# Antibody Fv design against a DUF6894 protein

The target is a DUF6894 domain-containing protein from Mesorhizobium alhagi.

Target sequence: MGQRRFGAMAKYYFDVRDNDVVYPDEDGMEQSSLANVRAEAIQTLAEYVRSTLRDETRHTLRVDVHDEDSRPVLHAVMVFEVEISGPAASGYSQ

Starting Fv, with each chain numbered sequentially: VH: EVKLEESGGGLVQPGGSMKLSCAASGFTFSNAIMNWVRQSPEKGLEWVAEIRTKSNNYAIYYAESVKERFTILRDDSKSSVYLQMNSLRAEDTGIYYCSRNVWLRRTRGWISLDVWGAGTTVTVSS VL: DIQMTQSPTSLSASVGETVTITCRTSENVEDELTWYQQKQGKSPQVLVYNADNLLDGVPSRFSGSGSGTQYSLKINSLQPEDFGTYYCQHTYYFPLTFGGGTKLEIK

This is the structural model for those sequences.
């Protein structure tokens, strides 16, 4: 738990991992509470999935959050998989 | 500074082969989706091929006009992408660019072809 | 393939004028549309991504709009550096097709 005073903003970095590939958050984002940090981590994963995952590969996604001193704050993990079945599977050659 | 540099272009006869290279620097190459795009006066800009990252098992996509003749490859350890071109035709003549798609948490989505190299010219002529 | 019809093919305008370039797609591309500017002798540069998001560093006189199959790039108060060729591209399905371009020339 980092030090918070009277709702002061602090800066956090939300690094995304998609299987073996890492997307460091070089800009960071100010947040006023740990609850807001958690919500942003979840949203970051959701938006990555929406914008990125359009294939049948299994993805283990992770967001690692750290503060300005590089101290770990929290992380979230999501497993994503789409499997095509039946007649539709024979038409998915791209 | 993000930089892409193409090389390997030149003059080649129809039916010939050529390999283009693109060297990247200034960014994490392994998390970028890499593309080849070509440009000619007759056809304008034409997307040629895309290779994705290890997270997608390096999935590859081609324009129909080059499918089975061109092969895109990447080597993350050398921060490079390549285009092997076989059975070249006059209509393959043009400037070939490599370019990247980048995902940033700040943009909350992919930016398509945000950085391009200066290009390398391929001329297919007898 | 998704056909990209860009209009006009060429356009003459004076500094200070406002111009609009359009891109019509044969199918809904779900706002996955990018606008590029190419100046003579240079490679293209992104102006607008995802239909209406201005890339950081691009002047605010540029704006993108549209949805579905109809997209536009508007340039308010043209400056001398705005002359060149403009392209749209969709990234919704493969192949990732470009529009034919709009050459913007000084009148």
């Amino acid at each position: 738990m980092g030090q918070r005073r009277f709702g002061a903003m602090a800066k956090y970095y939300f690094d995304v991992r998609d299987n073996d590939v890492v997307y460091p958050d070089e800009d960071g984002m100010e947040q006023s509470s740990l609850a807001n940090v958690r919500a942003e981590a979840i949203q970051t994963l959701a938006e990555y999935v929406r914008s990125t995952l359009r294939d049948e590969t299994r993805h283990t996604l992770r967001v690692d959050v750290h503060d300005e001193d590089s101290r770990p704050v929290l992380h979230a993990v999501m497993v994503f998989e789409v499997e095509i079945s039946g007649p539709a599977a024979s038409g998915y050659s791209q | 500074e993000v930089k892409l540099e193409e090389s390997g272009g030149g003059l080649v006869q129809p039916g010939g082969s050529m390999k283009l290279s693109c060297a990247a620097s200034g960014f994490t190459f392994s998390n970028a989706i890499m593309n080849w795009v070509r440009q000619s006066p007759e056809k304008g800009l034409e997307w040629v091929a895309e290779i994705r990252t290890k997270s997608n098992n390096y999935a590859i996509y081609y324009a129909e006009s080059v499918k089975e003749r061109f092969t895109i490859l990447r080597d993350d350890s050398k921060s490079s992408v390549y285009l092997q071109m076989n059975s070249l035709r006059a209509e393959d003549t043009g400037i070939y660019y490599c370019s990247r798609n980048v995902w940033l948490r700040r943009t909350r989505g992919w930016i398509s072809l945000d950085v391009w190299g200066a290009g390398t010219t391929v001329t297919v002529s007898s | 393939d998704i056909q990209m019809t860009q209009s006009p093919t060429s356009l003459s305008a004076s500094v200070g004028e406002t111009v609009t370039i359009t891109c019509r797609t044969s199918e809904n591309v779900e706002d996955e549309l990018t606008w590029y500017q190419q100046k003579q002798g240079k490679s293209p540069q992104v102006l607008v991504y995802n239909a209406d998001n201005l890339l950081d560093g691009v002047p605010s006189r540029f704006s993108g709009s549209g949805s579905g199959t109809q997209y536009s790039l508007k340039i308010n108060s043209l400056q001398p550096e705005d002359f060149g060729t403009y392209y749209c591209q969709h990234t919704y399905y493969f192949p990732l097709t470009f529009g034919g371009g709009t050459k913007l020339e000084i009148k």

All structures here are computed, so every effect on binding is a prediction rather than a measurement.

## CDR-H2 and the core of CDR-H3

The first round combines heavy K54P, N56G, N57D and W103Y, and predicted affinity is essentially unchanged. In CDR-H3, the tyrosine still packs against target V16, Y23 and Y48 but lacks the tryptophan's hydrogen bond to S51. In CDR-H2, the proline trades a salt bridge with target D20 for contact with V21, while heavy R52 gains a salt bridge to target D55. Gains and losses may cancel. The starting design remains the incumbent, the best so far and the basis for the next round.

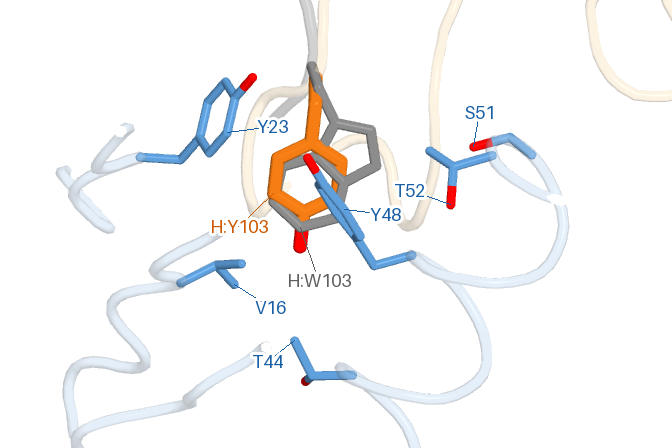
Heavy W103Y near target V16, Y23, Y48 and S51, with the old side chain gray, the new one orange and target residues blue. The close-ups each come from a single predicted structure, whose polar contacts are dashed; the text counts only contacts that most of the models share.

Heavy R108Y, in CDR-H3, is expected to enhance affinity and becomes the incumbent. The arginine forms a salt bridge with target E40 and rests on E47. The tyrosine hydrogen-bonds to E40 and lies across E40, Q43 and E47. This helical surface, although acidic, seems to reward broader coverage more than an opposite charge.

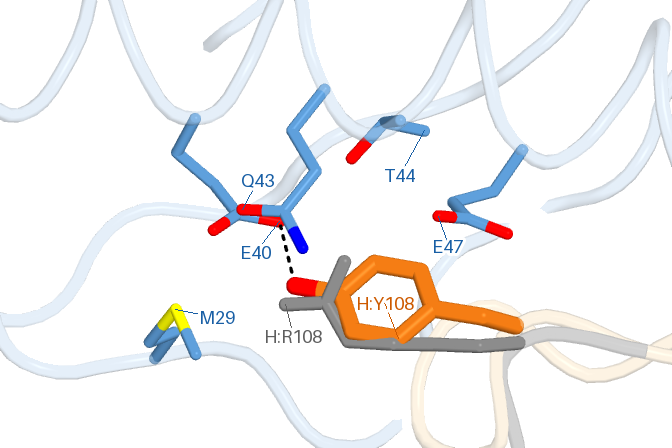
Heavy R108Y beside target E40, Q43 and E47.

With heavy S55G, N56G and G109Y, the Fv is predicted to bind much more weakly, and the edits are dropped. The tyrosine reaches target R50, but glycine at heavy 55 gives up the serine's hydrogen bond to target D18 and its packing on D18 and V21. Heavy W103 also loses target V16 and S51. Since N56G appears in the neutral first round, suspicion falls more on the other two edits.

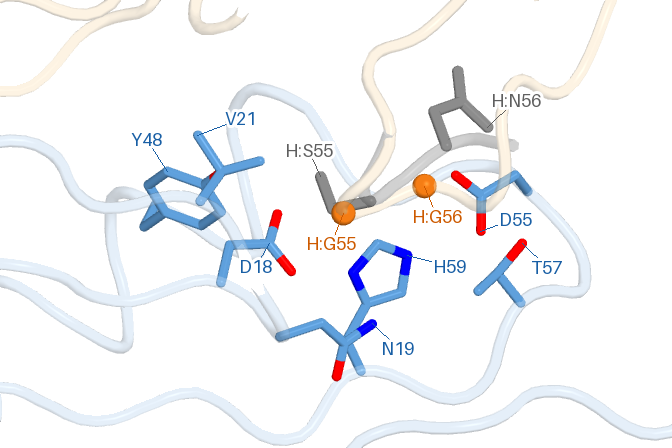
Heavy S55G and N56G near target D18, N19, V21, D55 and T57.

The modelled interface deteriorates sharply with heavy T28I, N56D, R105H and Y108N, so the incumbent stands. The isoleucine packs on target P24, but the aspartate brings a like charge close to target D55. Histidine keeps the arginine's packing yet forfeits its salt bridges to target D25 and E40, and asparagine retains only E47 of the tyrosine's three partners. Any of these three changes could contribute.

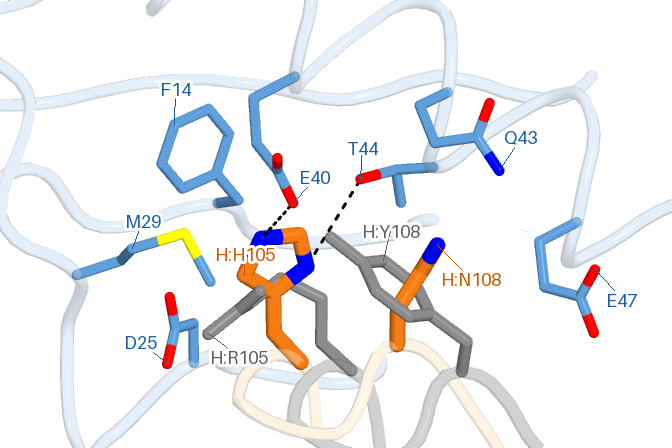
Heavy R105H and Y108N among target F14, D25, M29, E40, Q43 and E47.

Heavy W103L alone is expected to reduce affinity greatly and is discarded. The variant yields no reliable pose, so its contacts are unknown. Leucine is probably too small to replace a ring that spans target V16, Y23 and Y48.

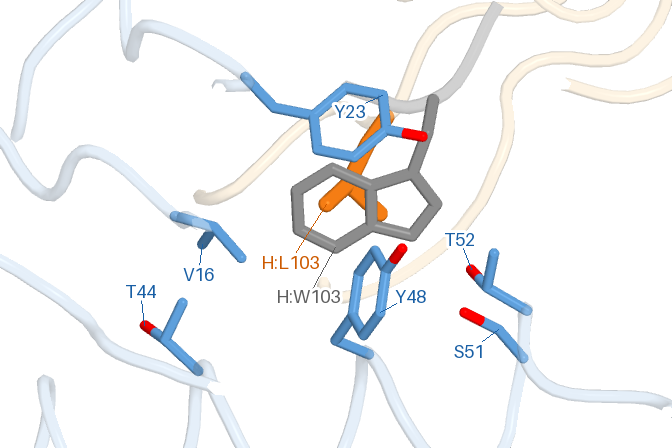
Heavy W103L near target V16, Y23, Y48 and S51.

## CDR-H1 and the rim of the site

The next round introduces heavy T28Y, R52K and R106S. The modelled interface improves, and all three are carried forward. In CDR-H1, the tyrosine packs on target P24, which threonine only grazes. Serine replaces the salt bridge to target D27 with a hydrogen bond, and heavy 52 has no stable contact before or after. Covering the proline is a plausible benefit, but no edit is isolated.

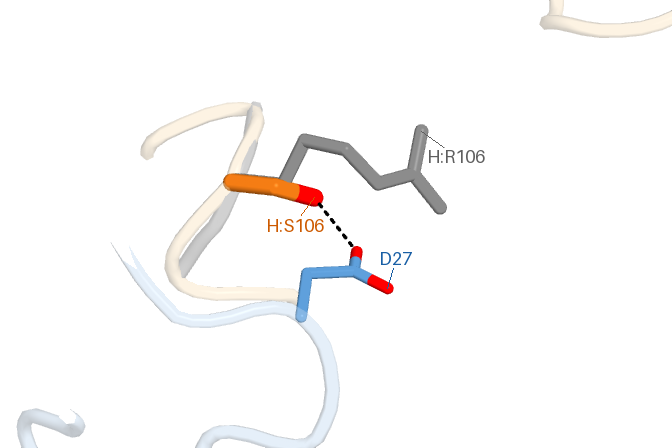
Heavy R106S beside target D27.

Heavy Y28W, S30D, N31R and G109N together are predicted to bind more weakly and are not kept. The arginine preserves the hydrogen bond to the target V22 backbone and spreads over V21 to P24, while the new asparagine bonds to target R50. The aspartate, like the serine, merely brushes target V21. However, the tryptophan makes no lasting contact with P24, and heavy W110 loses a bond to the target S51 backbone. These losses may outweigh the additions.

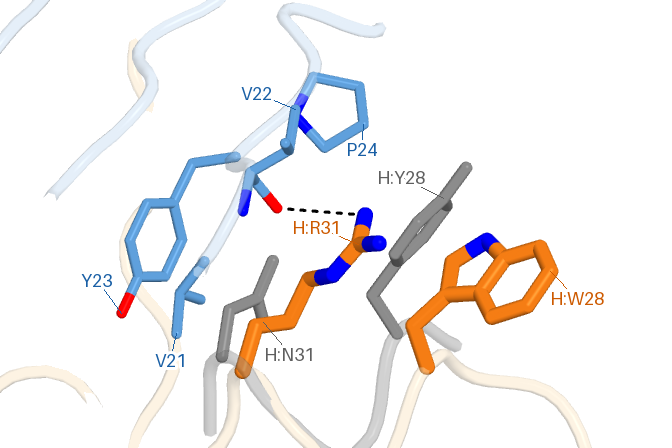
Heavy N31R and Y28W along target V21, V22, Y23 and P24.

A design carrying heavy Y28I, S30E, N56L and N57K is predicted to bind more tightly and takes over as the incumbent. Isoleucine maintains the packing on target P24, and glutamate stays at the fringe of V21. Leucine settles on target T52, where the asparagine has only a faint contact with target D55. Lysine packs against target T57 instead of hydrogen-bonding to it. Added nonpolar contact from CDR-H2 may explain the gain, though the four edits cannot be separated.

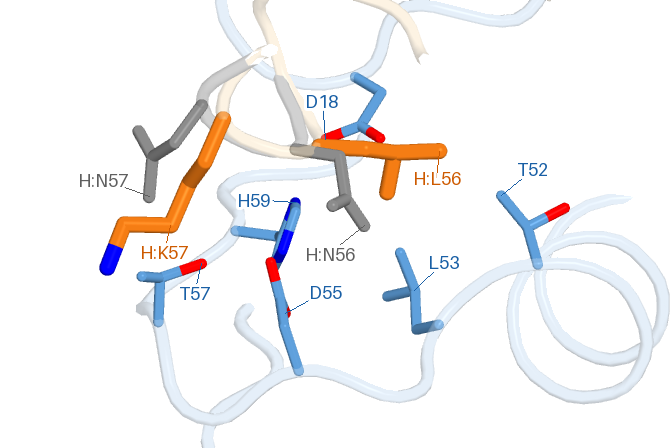
Heavy N56L and N57K near target T52, D55 and T57.

## The target's helix and its V21 strand

Heavy Y108W is expected to reduce affinity, and tyrosine stays. The larger ring adds target T44 to the packing on E40, Q43 and E47, but the hydrogen bonds to E40 and R50 disappear. Taken with the arginine result, this suggests that the position needs both a broad surface and a well-placed polar group.

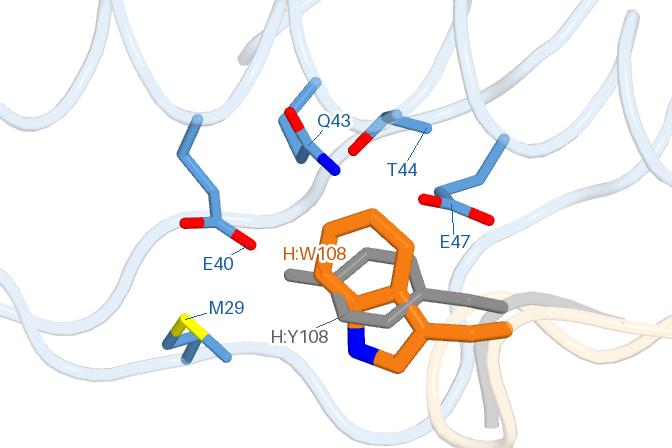
Heavy Y108W against target E40, Q43, T44 and E47.

The modelled interface also deteriorates with heavy E30I, which is set aside. Glutamate scarcely meets target V21, and isoleucine only skims D20 and V21. Such marginal contacts do not explain the result.

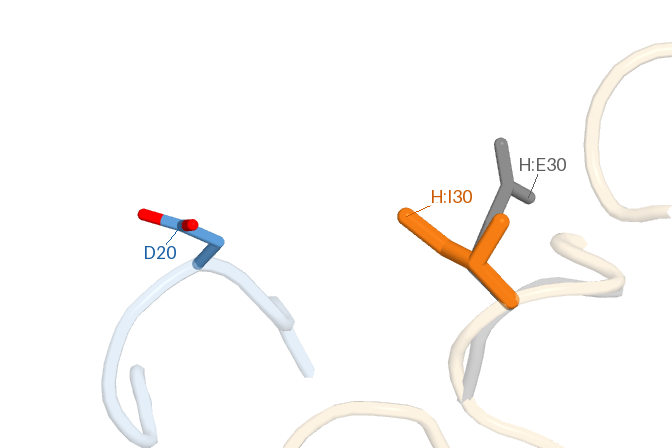
Heavy E30I near target D20.

Heavy N31F is predicted to bind far more weakly and is rejected. No dependable pose emerges. The asparagine packs on target Y23 and hydrogen-bonds to the V22 backbone, a bond that a phenylalanine side chain cannot make. Its bulk may also fit poorly against the strand.

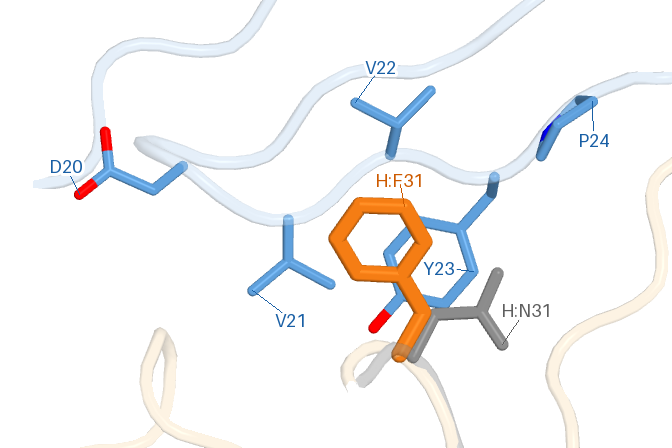
Heavy N31F, laid onto the earlier design's pose, beside target V21, V22 and Y23.

## The surroundings of target Y48 and T52

Combining heavy L56Y, V102I and S106R is expected to reduce affinity, leaving the incumbent in place. The tyrosine exchanges leucine's packing on target T52 for a bond to its backbone and contacts with target D55 and H59, while heavy K57 loses target T57. Heavy 102 remains without a stable partner. Arginine restores the salt bridge to target D27, but that does not rescue the combination.

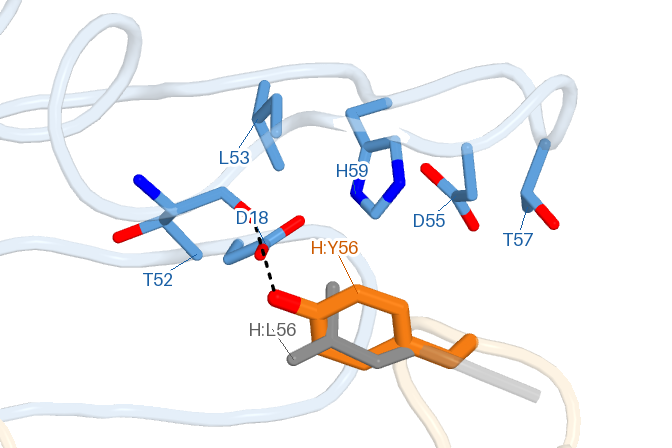
Heavy L56Y near target T52, D55 and H59.

With heavy I28T, T53V, W103F and S106Q, the modelled interface deteriorates severely, and none is retained. Threonine loses target P24, and phenylalanine keeps the tryptophan's packing but cannot bond to target S51. Heavy R105 also loses target G28 and M29. Glutamine reproduces serine's contacts with target D27, and valine changes little. The missing S51 bond is unlikely to be the whole cause, since the neutral W103Y design lacks it too.

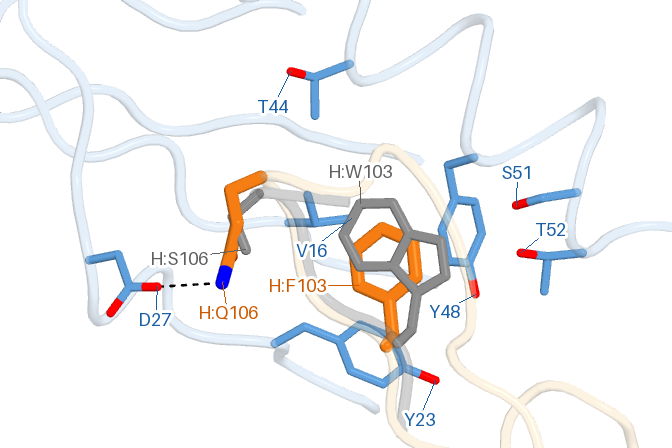
Heavy W103F and S106Q with target V16, Y23, D27, Y48 and S51.

Heavy N31F, T53M, K54Y and W103V are together expected to reduce affinity drastically and are abandoned. The complex cannot be modelled with confidence. N31F has that effect by itself, so little can be learned about the other three, although they remove the aromatic ring at heavy 103 and the charge facing target D20.

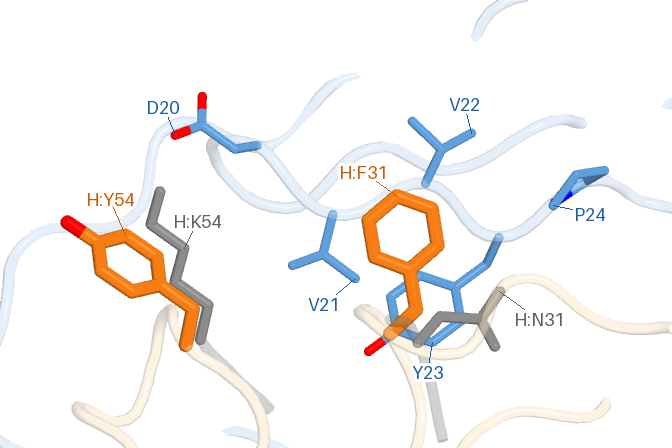
Heavy K54Y and N31F, laid onto the earlier design's pose, near target D20, V21, V22 and Y23.

Heavy S55R is predicted to bind much more weakly, and serine is kept. The arginine forms a salt bridge with target D18 and a hydrogen bond to Y48. Yet its neighbours heavy K54, L56 and K57 lose their respective contacts with target D20, T52 and T57. The long side chain probably displaces the loop, at a cost greater than its own bonds repay.

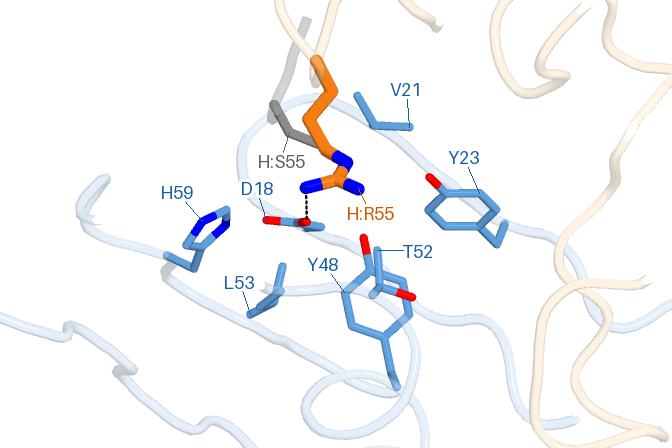
Heavy S55R among target D18, V21, Y48 and T52.

## What the target wants from a binder

The best design carries heavy T28I, S30E, R52K, N56L, N57K, R106S and R108Y. It has a confidently modelled interface and is predicted to bind far more tightly than the starting Fv.

Final sequence: VH: EVKLEESGGGLVQPGGSMKLSCAASGFIFENAIMNWVRQSPEKGLEWVAEIKTKSLKYAIYYAESVKERFTILRDDSKSSVYLQMNSLRAEDTGIYYCSRNVWLRSTYGWISLDVWGAGTTVTVSS VL: DIQMTQSPTSLSASVGETVTITCRTSENVEDELTWYQQKQGKSPQVLVYNADNLLDGVPSRFSGSGSGTQYSLKINSLQPEDFGTYYCQHTYYFPLTFGGGTKLEIK

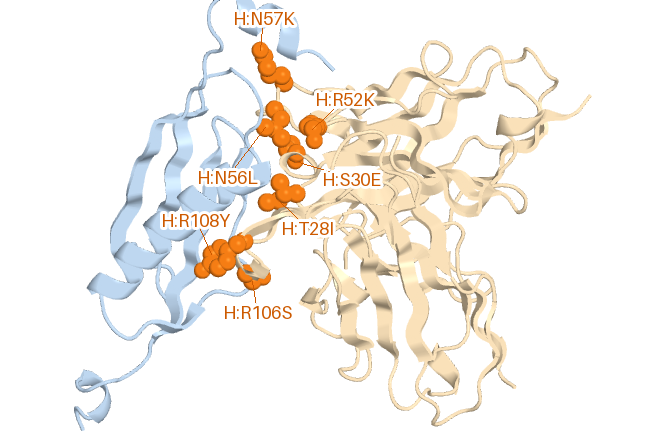
The final complex, with the target pale blue, the binder pale orange and side chains that differ from the start as orange spheres.

The predictions favor an interface carried by the heavy chain. In CDR-H3, heavy 103 needs a large aromatic, most safely tryptophan, against target V16, Y23 and Y48. Heavy Y108 supplies a ring and a hydroxyl for the helix at target E40, Q43 and E47. Heavy R105 bridges target D25 and E40, and heavy W110 covers target Y23, S51 and T52, although neither is tested alone.

Around this core, the models favor small polar side chains at heavy 31 and 55: asparagine for the target V22 backbone and serine for target D18. Heavy K54 pairs with target D20. With support only from combined edits, they also favor heavy I28 on target P24, heavy L56 on target T52, heavy K57 on target T57 and heavy S106 at target D27.

The changes to avoid are a smaller aliphatic residue at heavy 103, bulk at heavy 31 or 55, tryptophan at heavy 108 and isoleucine at heavy 30. Acidic as this site is, an added salt bridge is not in itself enough to raise predicted affinity.